Mutating a minibinder against a PIN domain nuclease

The target is the PIN domain nuclease of a toxin-antitoxin system from Geodermatophilus.

Target sequence: MIVLDASALLALINTEPGWDVVAREAASNDATISSVNYAEVLQKAARLGVPAEDVDGELDALGITVSHFGRLDARLAASFYRHRSGLSLADRVCLALARSLSSPAFTTDRIWRDWADDLAVEVRVIR

Starting binder sequence: MIEEARALLEGLKTEEDMLKVSRLLVKAFKSLGPDEPELLDEVIDIAIEFYIKVPDDPDDPKRGIIKQAILYMMIDRAPDNPAYRELLASR

Folding the sequences together gives this model.
Amino acid sequence: MIVLDASALLALINTEPGWDVVAREAASNDATISSVNYAEVLQKAARLGVPAEDVDGELDALGITVSHFGRLDARLAASFYRHRSGLSLADRVCLALARSLSSPAFTTDRIWRDWADDLAVEVRVIR
Amino acid sequence: MIEEARALLEGLKTEEDMLKVSRLLVKAFKSLGPDEPELLDEVIDIAIEFYIKVPDDPDDPKRGIIKQAILYMMIDRAPDNPAYRELLASR
């Protein structure tokens, strides 16, 4: 299993640097994104005039699932708060999902590596 | 799923048809175990036909991404198949 943040999924669907790393890992593993990070992807797609249905079609064609964000997920994400970490709530949601699935989190944000050991999450920076 | 994917490939006309074939192929690759080599061979044959039949479109990168993902799945499951060595060489 691999867990994508919004930046990793956007890199994949927009062929940004690192997209091929994500494509290869998603071929060899089940791939998922939290519904919170999925909302971030849809928000950016809407700014570019891309309808949510097109994003969903690509996720389905690639076999990428959207994972539910519930109360237990929220408690874990809150426990990942660190003063001045540079990790947004959405970042901590992704990291919490990855921790709960014992699976690597994929991102473009190098700051996540600074916290990987403390949060006990394997972090893969795709570029 | 194999018969449905073959039927869609024979009548492949729309982007929706392409996406549905891709979804069926991905599901097959993720669900087939090592004890089903004949079914895996059929899935790979369909995947090769999909890769060839779906044209690249520089104005629609989604096709390239999907085709590349399917190629990676074929290589992961059957790395020694000579058919996609030819496809890799043409890239």

All structures and binding changes described here are computational predictions, and none has been confirmed by measurement.

1. The I66V variant is flagged as probably binding more loosely than its parent, the starting design. In helix 4 of the binder, I66 rests against target A61. Valine is one carbon shorter and may fill that space less well, but the variant cannot be placed reliably on the target, so its contacts are unknown. I66 is retained.

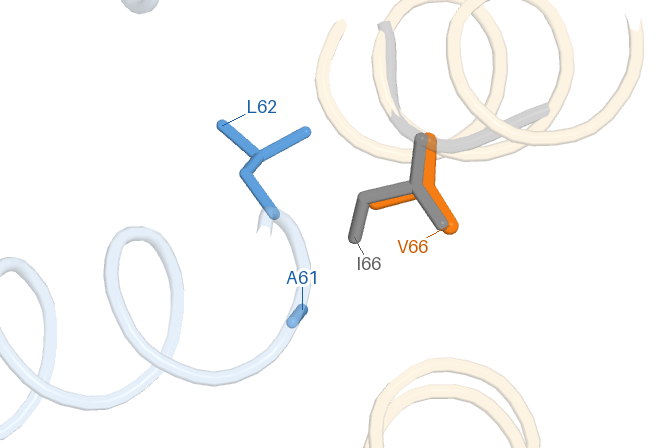
Binder mutation I66V beside target A61 and L62, with the old side chain in gray, the new one in orange and target residues in blue. Dashes in these pictures mark polar contacts in a single prediction; a bond that most other predictions lack is treated as absent in the text.

2. The thing to know about I65V is that it is predicted to strengthen the interaction. In binder helix 4, I65 touches target L12, I13, T15, W19 and L62, whereas V65 keeps only the contacts with L12 and L62. The smaller side chain may sit more comfortably in this largely hydrophobic patch, even though it reaches less of it. This variant becomes the parent.

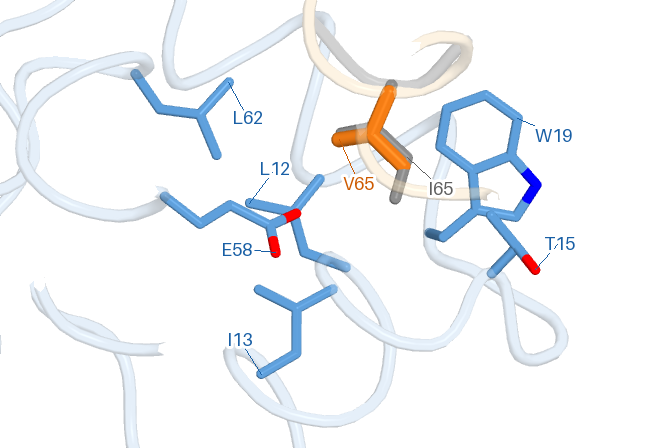
Binder mutation I65V with target L12, I13, T15, W19, E58 and L62.

3. Think of V21F as a large downgrade to predicted binding. Neither residue at this helix 2 position makes a lasting contact with the target. Elsewhere, binder K30 gains a salt bridge to target D30 and binder R77 a hydrogen bond to the backbone of target A27, while binder I66 loses a contact with target L62. The bulky ring may disturb the binder's own packing and so shift the interface. V21 stays.

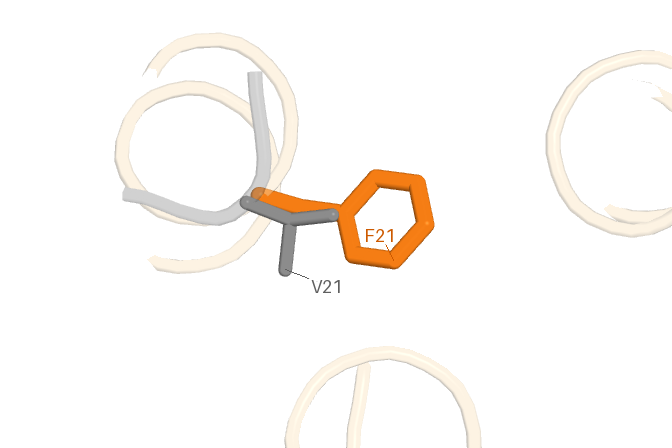
Binder mutation V21F, with no target residue near enough to be drawn.

4. The next variant pairs V26M with Y72W, and predicted binding worsens sharply. In the parent, V26 of helix 2 meets target L62, and Y72 of helix 4 lies against target A23 and R24. Both replacements are larger and could crowd the interface. However, the variant has no dependable bound model, and the two effects cannot be separated. Neither mutation is kept.

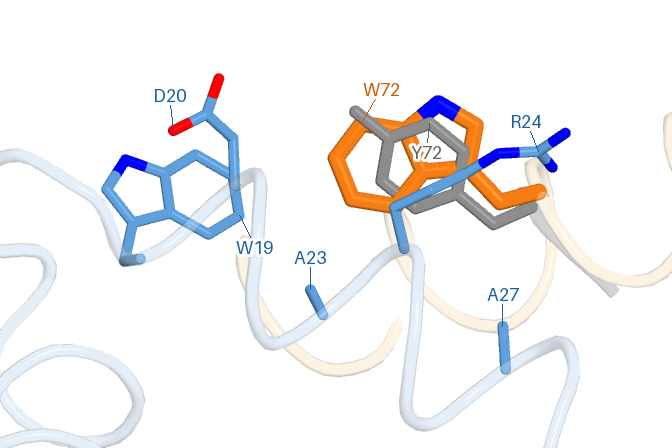
Binder mutation Y72W with target W19, D20, A23, R24 and A27.

5. The I75E mutation is classified by prediction as affinity-enhancing. This position lies in binder helix 4, but neither isoleucine nor glutamate engages the target consistently, so the contacts do not explain the gain. One possibility is that a charged side chain suits this part of the helix better than a hydrophobic one. I75E joins I65V in the parent.

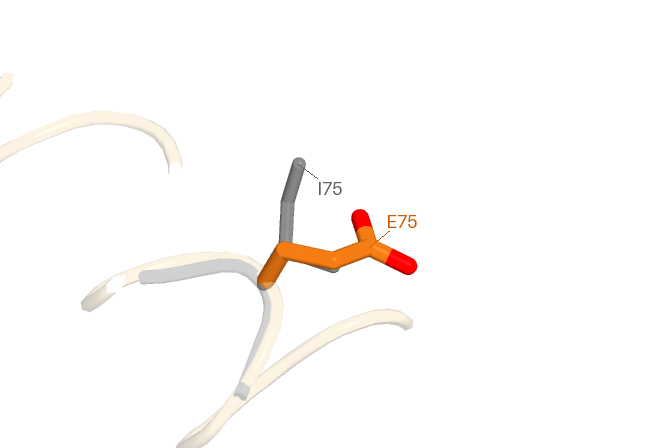
Binder mutation I75E, with no target residue within drawing range.

6. The D80N variant is predicted to bind about as well as the parent. The mutation removes a negative charge from a binder loop, where neither side chain holds a contact with the target. Binder R77 gains a hydrogen bond to the backbone of target A27, with no evident benefit. The parent is unchanged.

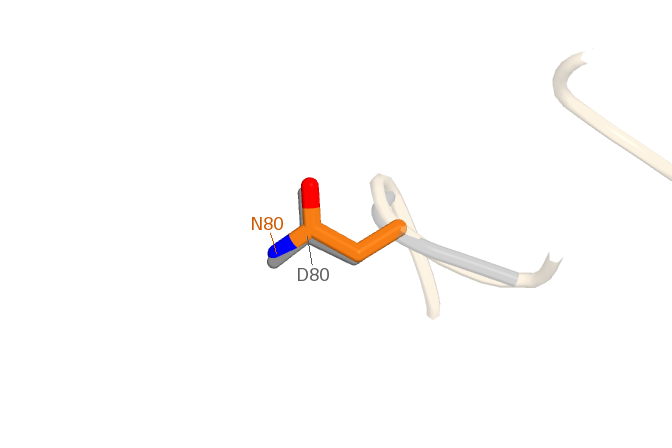
Binder mutation D80N, with no target residue close enough to show.

7. V26T is flagged as probably indistinguishable from the parent in binding. Threonine resembles valine in shape but carries a hydroxyl, and binder position 26 trades its hydrophobic contact with target L62 for a hydrogen bond to the backbone of target A61. Binder P61 also gains a contact with target T15, while binder L19 and I66 lose theirs with target A61 and L62, respectively. The gains and losses appear to cancel, and V26 stays.

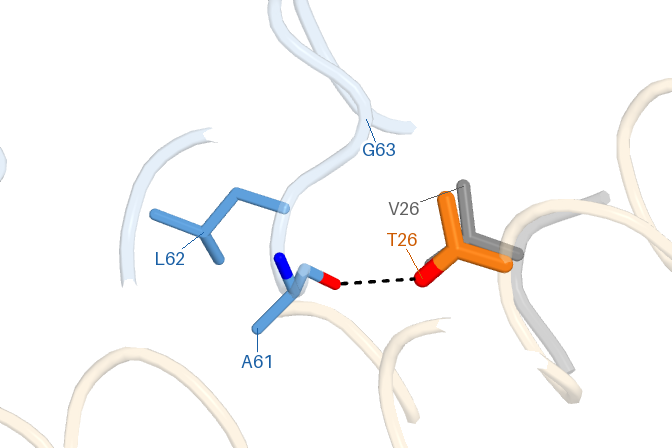
Binder mutation V26T with target A61, L62 and G63.

8. The point about I44V is that it is expected to leave the interaction essentially alone. Position 44 lies in binder helix 3 and has no persistent target contact with either residue. The binder seems to tolerate the loss of one carbon here, but the mutation is not carried forward.

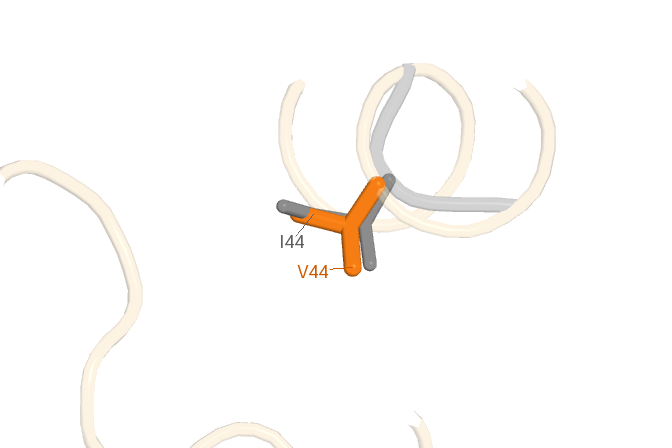
Binder mutation I44V, with no target residue near enough to appear.

9. Think of L12M with A69S as an upgrade to predicted binding. Binder position 12 is in a loop and makes no regular target contact as leucine or methionine. Position 69, in helix 4, only grazes target A27 and L62, whether alanine or serine. Binder I66 loses its contact with target L62. These contacts do not account for the gain, and neither mutation can be credited alone. Both enter the parent, alongside I65V and I75E.

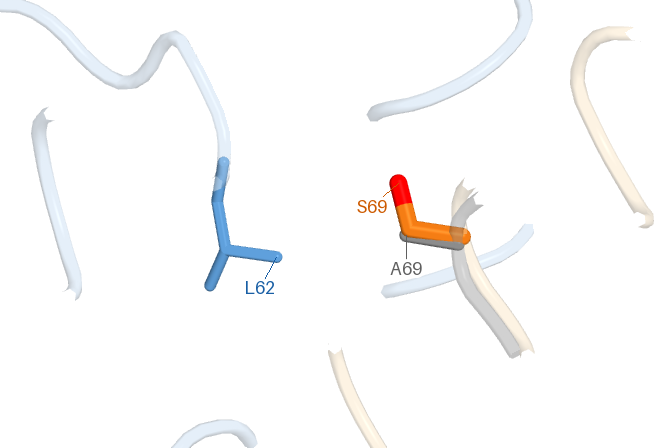
Binder mutation A69S with target L62.

10. Here Q68F and Y72Q are made together, and computed binding worsens greatly. In binder helix 4, Q68 touches target W19, and F68 extends that contact to target D20, A23 and R24. Meanwhile, binder Q72 keeps the tyrosine's contact with target R24 but loses A23. The ring gained at 68 may fail to make up for the ring lost at 72, although F68 could also be harmful in itself. Both mutations are discarded.

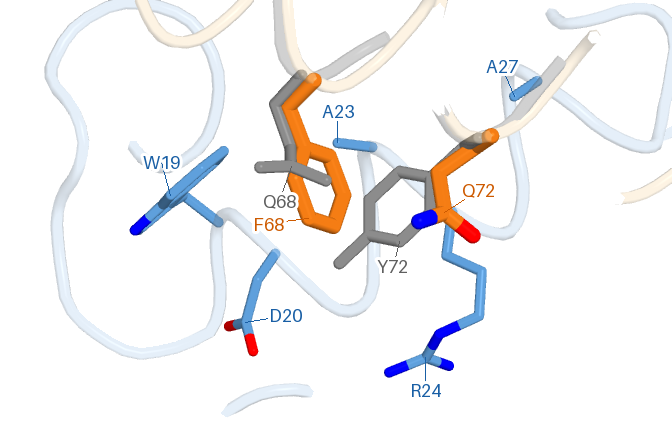
Binder mutations Q68F and Y72Q with target W19, D20, A23, R24 and A27.

11. I66V, now made in the current parent, is classified by prediction as affinity-reducing. Binder I66 sits against target A61, whereas V66 only brushes target A61 and L62. The same mutation has now fared worse in two backgrounds, which suggests that isoleucine's extra carbon is needed to reach the small alanine side chain. I66 is again retained.

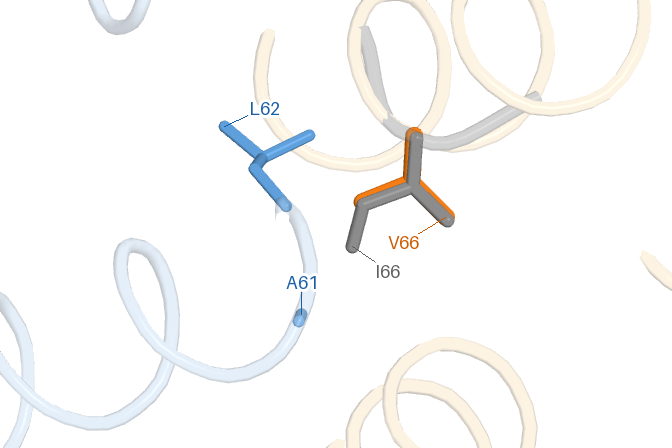
Binder mutation I66V with target A61 and L62.

12. The V26T variant of the current parent shows little difference in predicted binding. As before, binder position 26 gives up target L62 and forms a hydrogen bond to the backbone of target A61. Binder P61 again meets target T15, and binder L19 parts from target A61. The polar arrangement appears to be an even exchange for the hydrophobic one, and the parent stands.

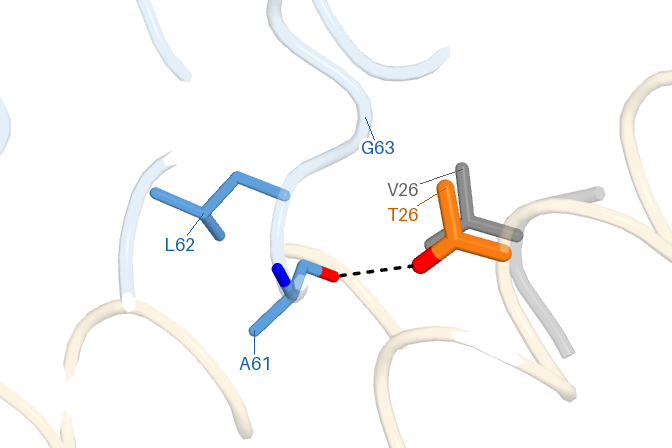
Binder mutation V26T beside target A61, L62 and G63.

13. E49D is flagged as probably binding much as the parent does. The mutation shortens a side chain in binder helix 3 while preserving its charge. Neither acid has a stable contact with the target, which is consistent with the lack of effect. E49 stays.

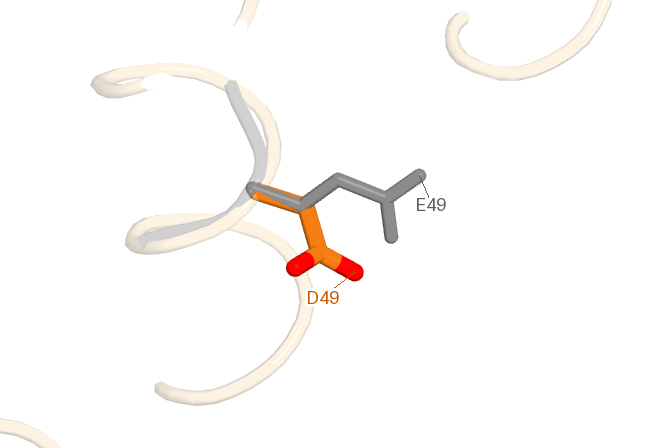
Binder mutation E49D, with no target residue close enough to be drawn.

14. The thing to know about P55E is that it leaves the predicted interaction about where it was. A flexible, charged residue replaces a rigid proline in a binder loop, and neither settles against the target. The hydrogen bond from binder R77 to the backbone of target A27 reappears, again without a clear advantage. The mutation is not kept.

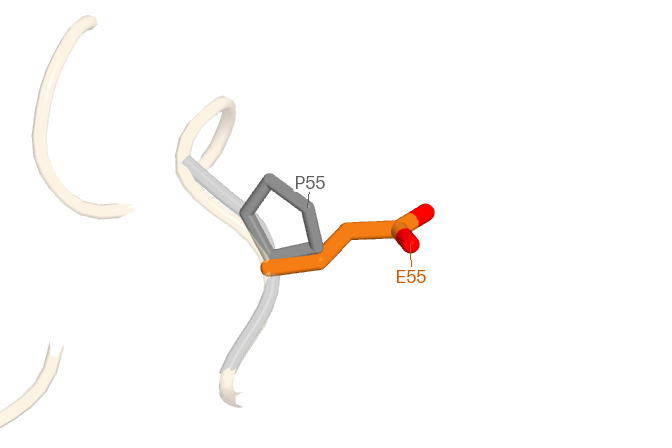
Binder mutation P55E, with no target residue within drawing range.

15. Think of Y72D as a severe downgrade to predicted binding. Binder Y72 offers a broad surface to target A23 and R24. Aspartate might seem a natural partner for the arginine, but it is short, costly to remove from water and unable to cover the same area. The variant gives no trustworthy bound arrangement, so this explanation remains an inference. Because the mutation is made alone, the loss can be assigned to position 72, and tyrosine stays.

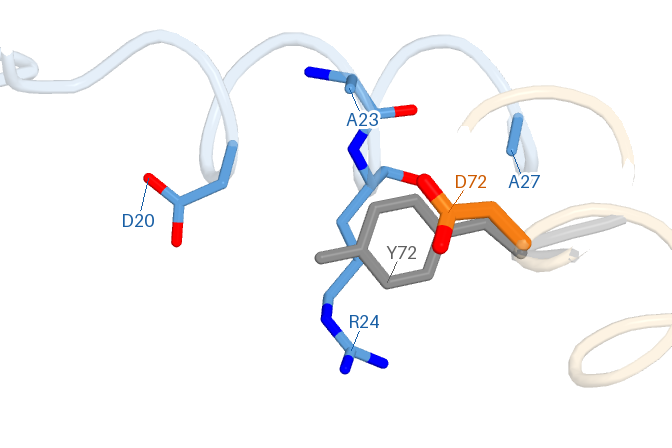
Binder mutation Y72D, laid onto the parent's pose, with target D20, A23, R24 and A27.

16. With V26F, predicted binding worsens. Binder F26 still contacts target L62, as valine does, but binder I66 loses its contact with target A61. Since the similarly sized threonine is tolerated at 26, bulk is the likely difficulty: the ring may prop the neighboring part of helix 4 away from the target. V26 is retained.

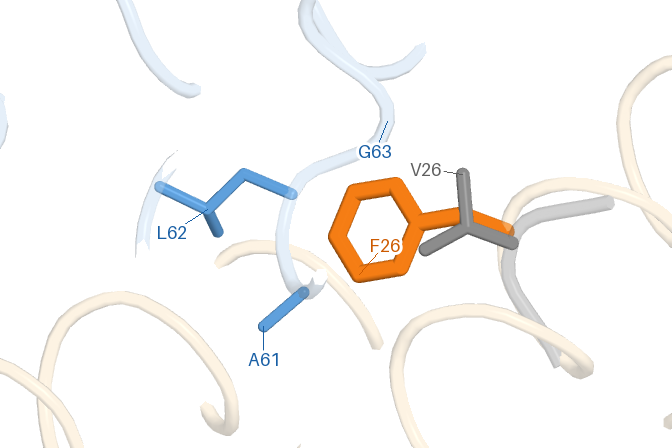
Binder mutation V26F with target A61, L62 and G63.

The best design is variant 9, which carries L12M, I65V, A69S and I75E. It is predicted to bind far better than the starting design, and its interface is modelled with confidence.

Final binder sequence: MIEEARALLEGMKTEEDMLKVSRLLVKAFKSLGPDEPELLDEVIDIAIEFYIKVPDDPDDPKRGVIKQSILYMMEDRAPDNPAYRELLASR

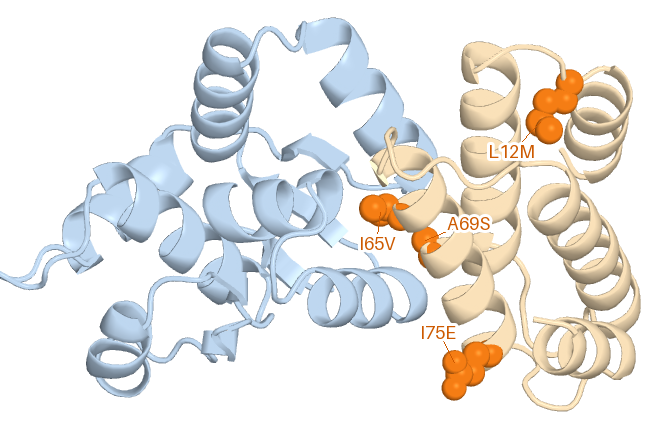
The whole final complex, with the target in pale blue, the binder in pale orange and side chains that differ from the start as orange spheres.

For this target, the predictions favor a binder that lays two helices against a largely helical surface, with closely fitted hydrophobic side chains around target A61 and L62. From binder helix 2, L19 covers target G57 and A61, and V26 meets target L62. Position 26 does best with a compact residue, either valine or threonine. From helix 4, valine is preferred to isoleucine at 65, where it touches target L12, W19 and L62 in the final model. The preference reverses at 66, where isoleucine reaches target A61. Tyrosine is favored at 72, against target A23 and R24, and every variant that replaces it fares far worse.

Around these positions, the modelled binder uses polar side chains for hydrogen bonds: S22 to the backbone of target A61, K30 to the backbone of target A26 and N29, and D76 to target S28. Binder R23, K62, Q68 and M73 lie against target D60, E58, W19 and A27, respectively, although none of these surrounding positions is tested alone. The predictions also favor E75 and the pair M12 and S69 in the binder, for reasons the contacts do not reveal. They argue against phenylalanine at 21 or 26, shortening I66 and giving up Y72, and they do not reward added contacts for their own sake.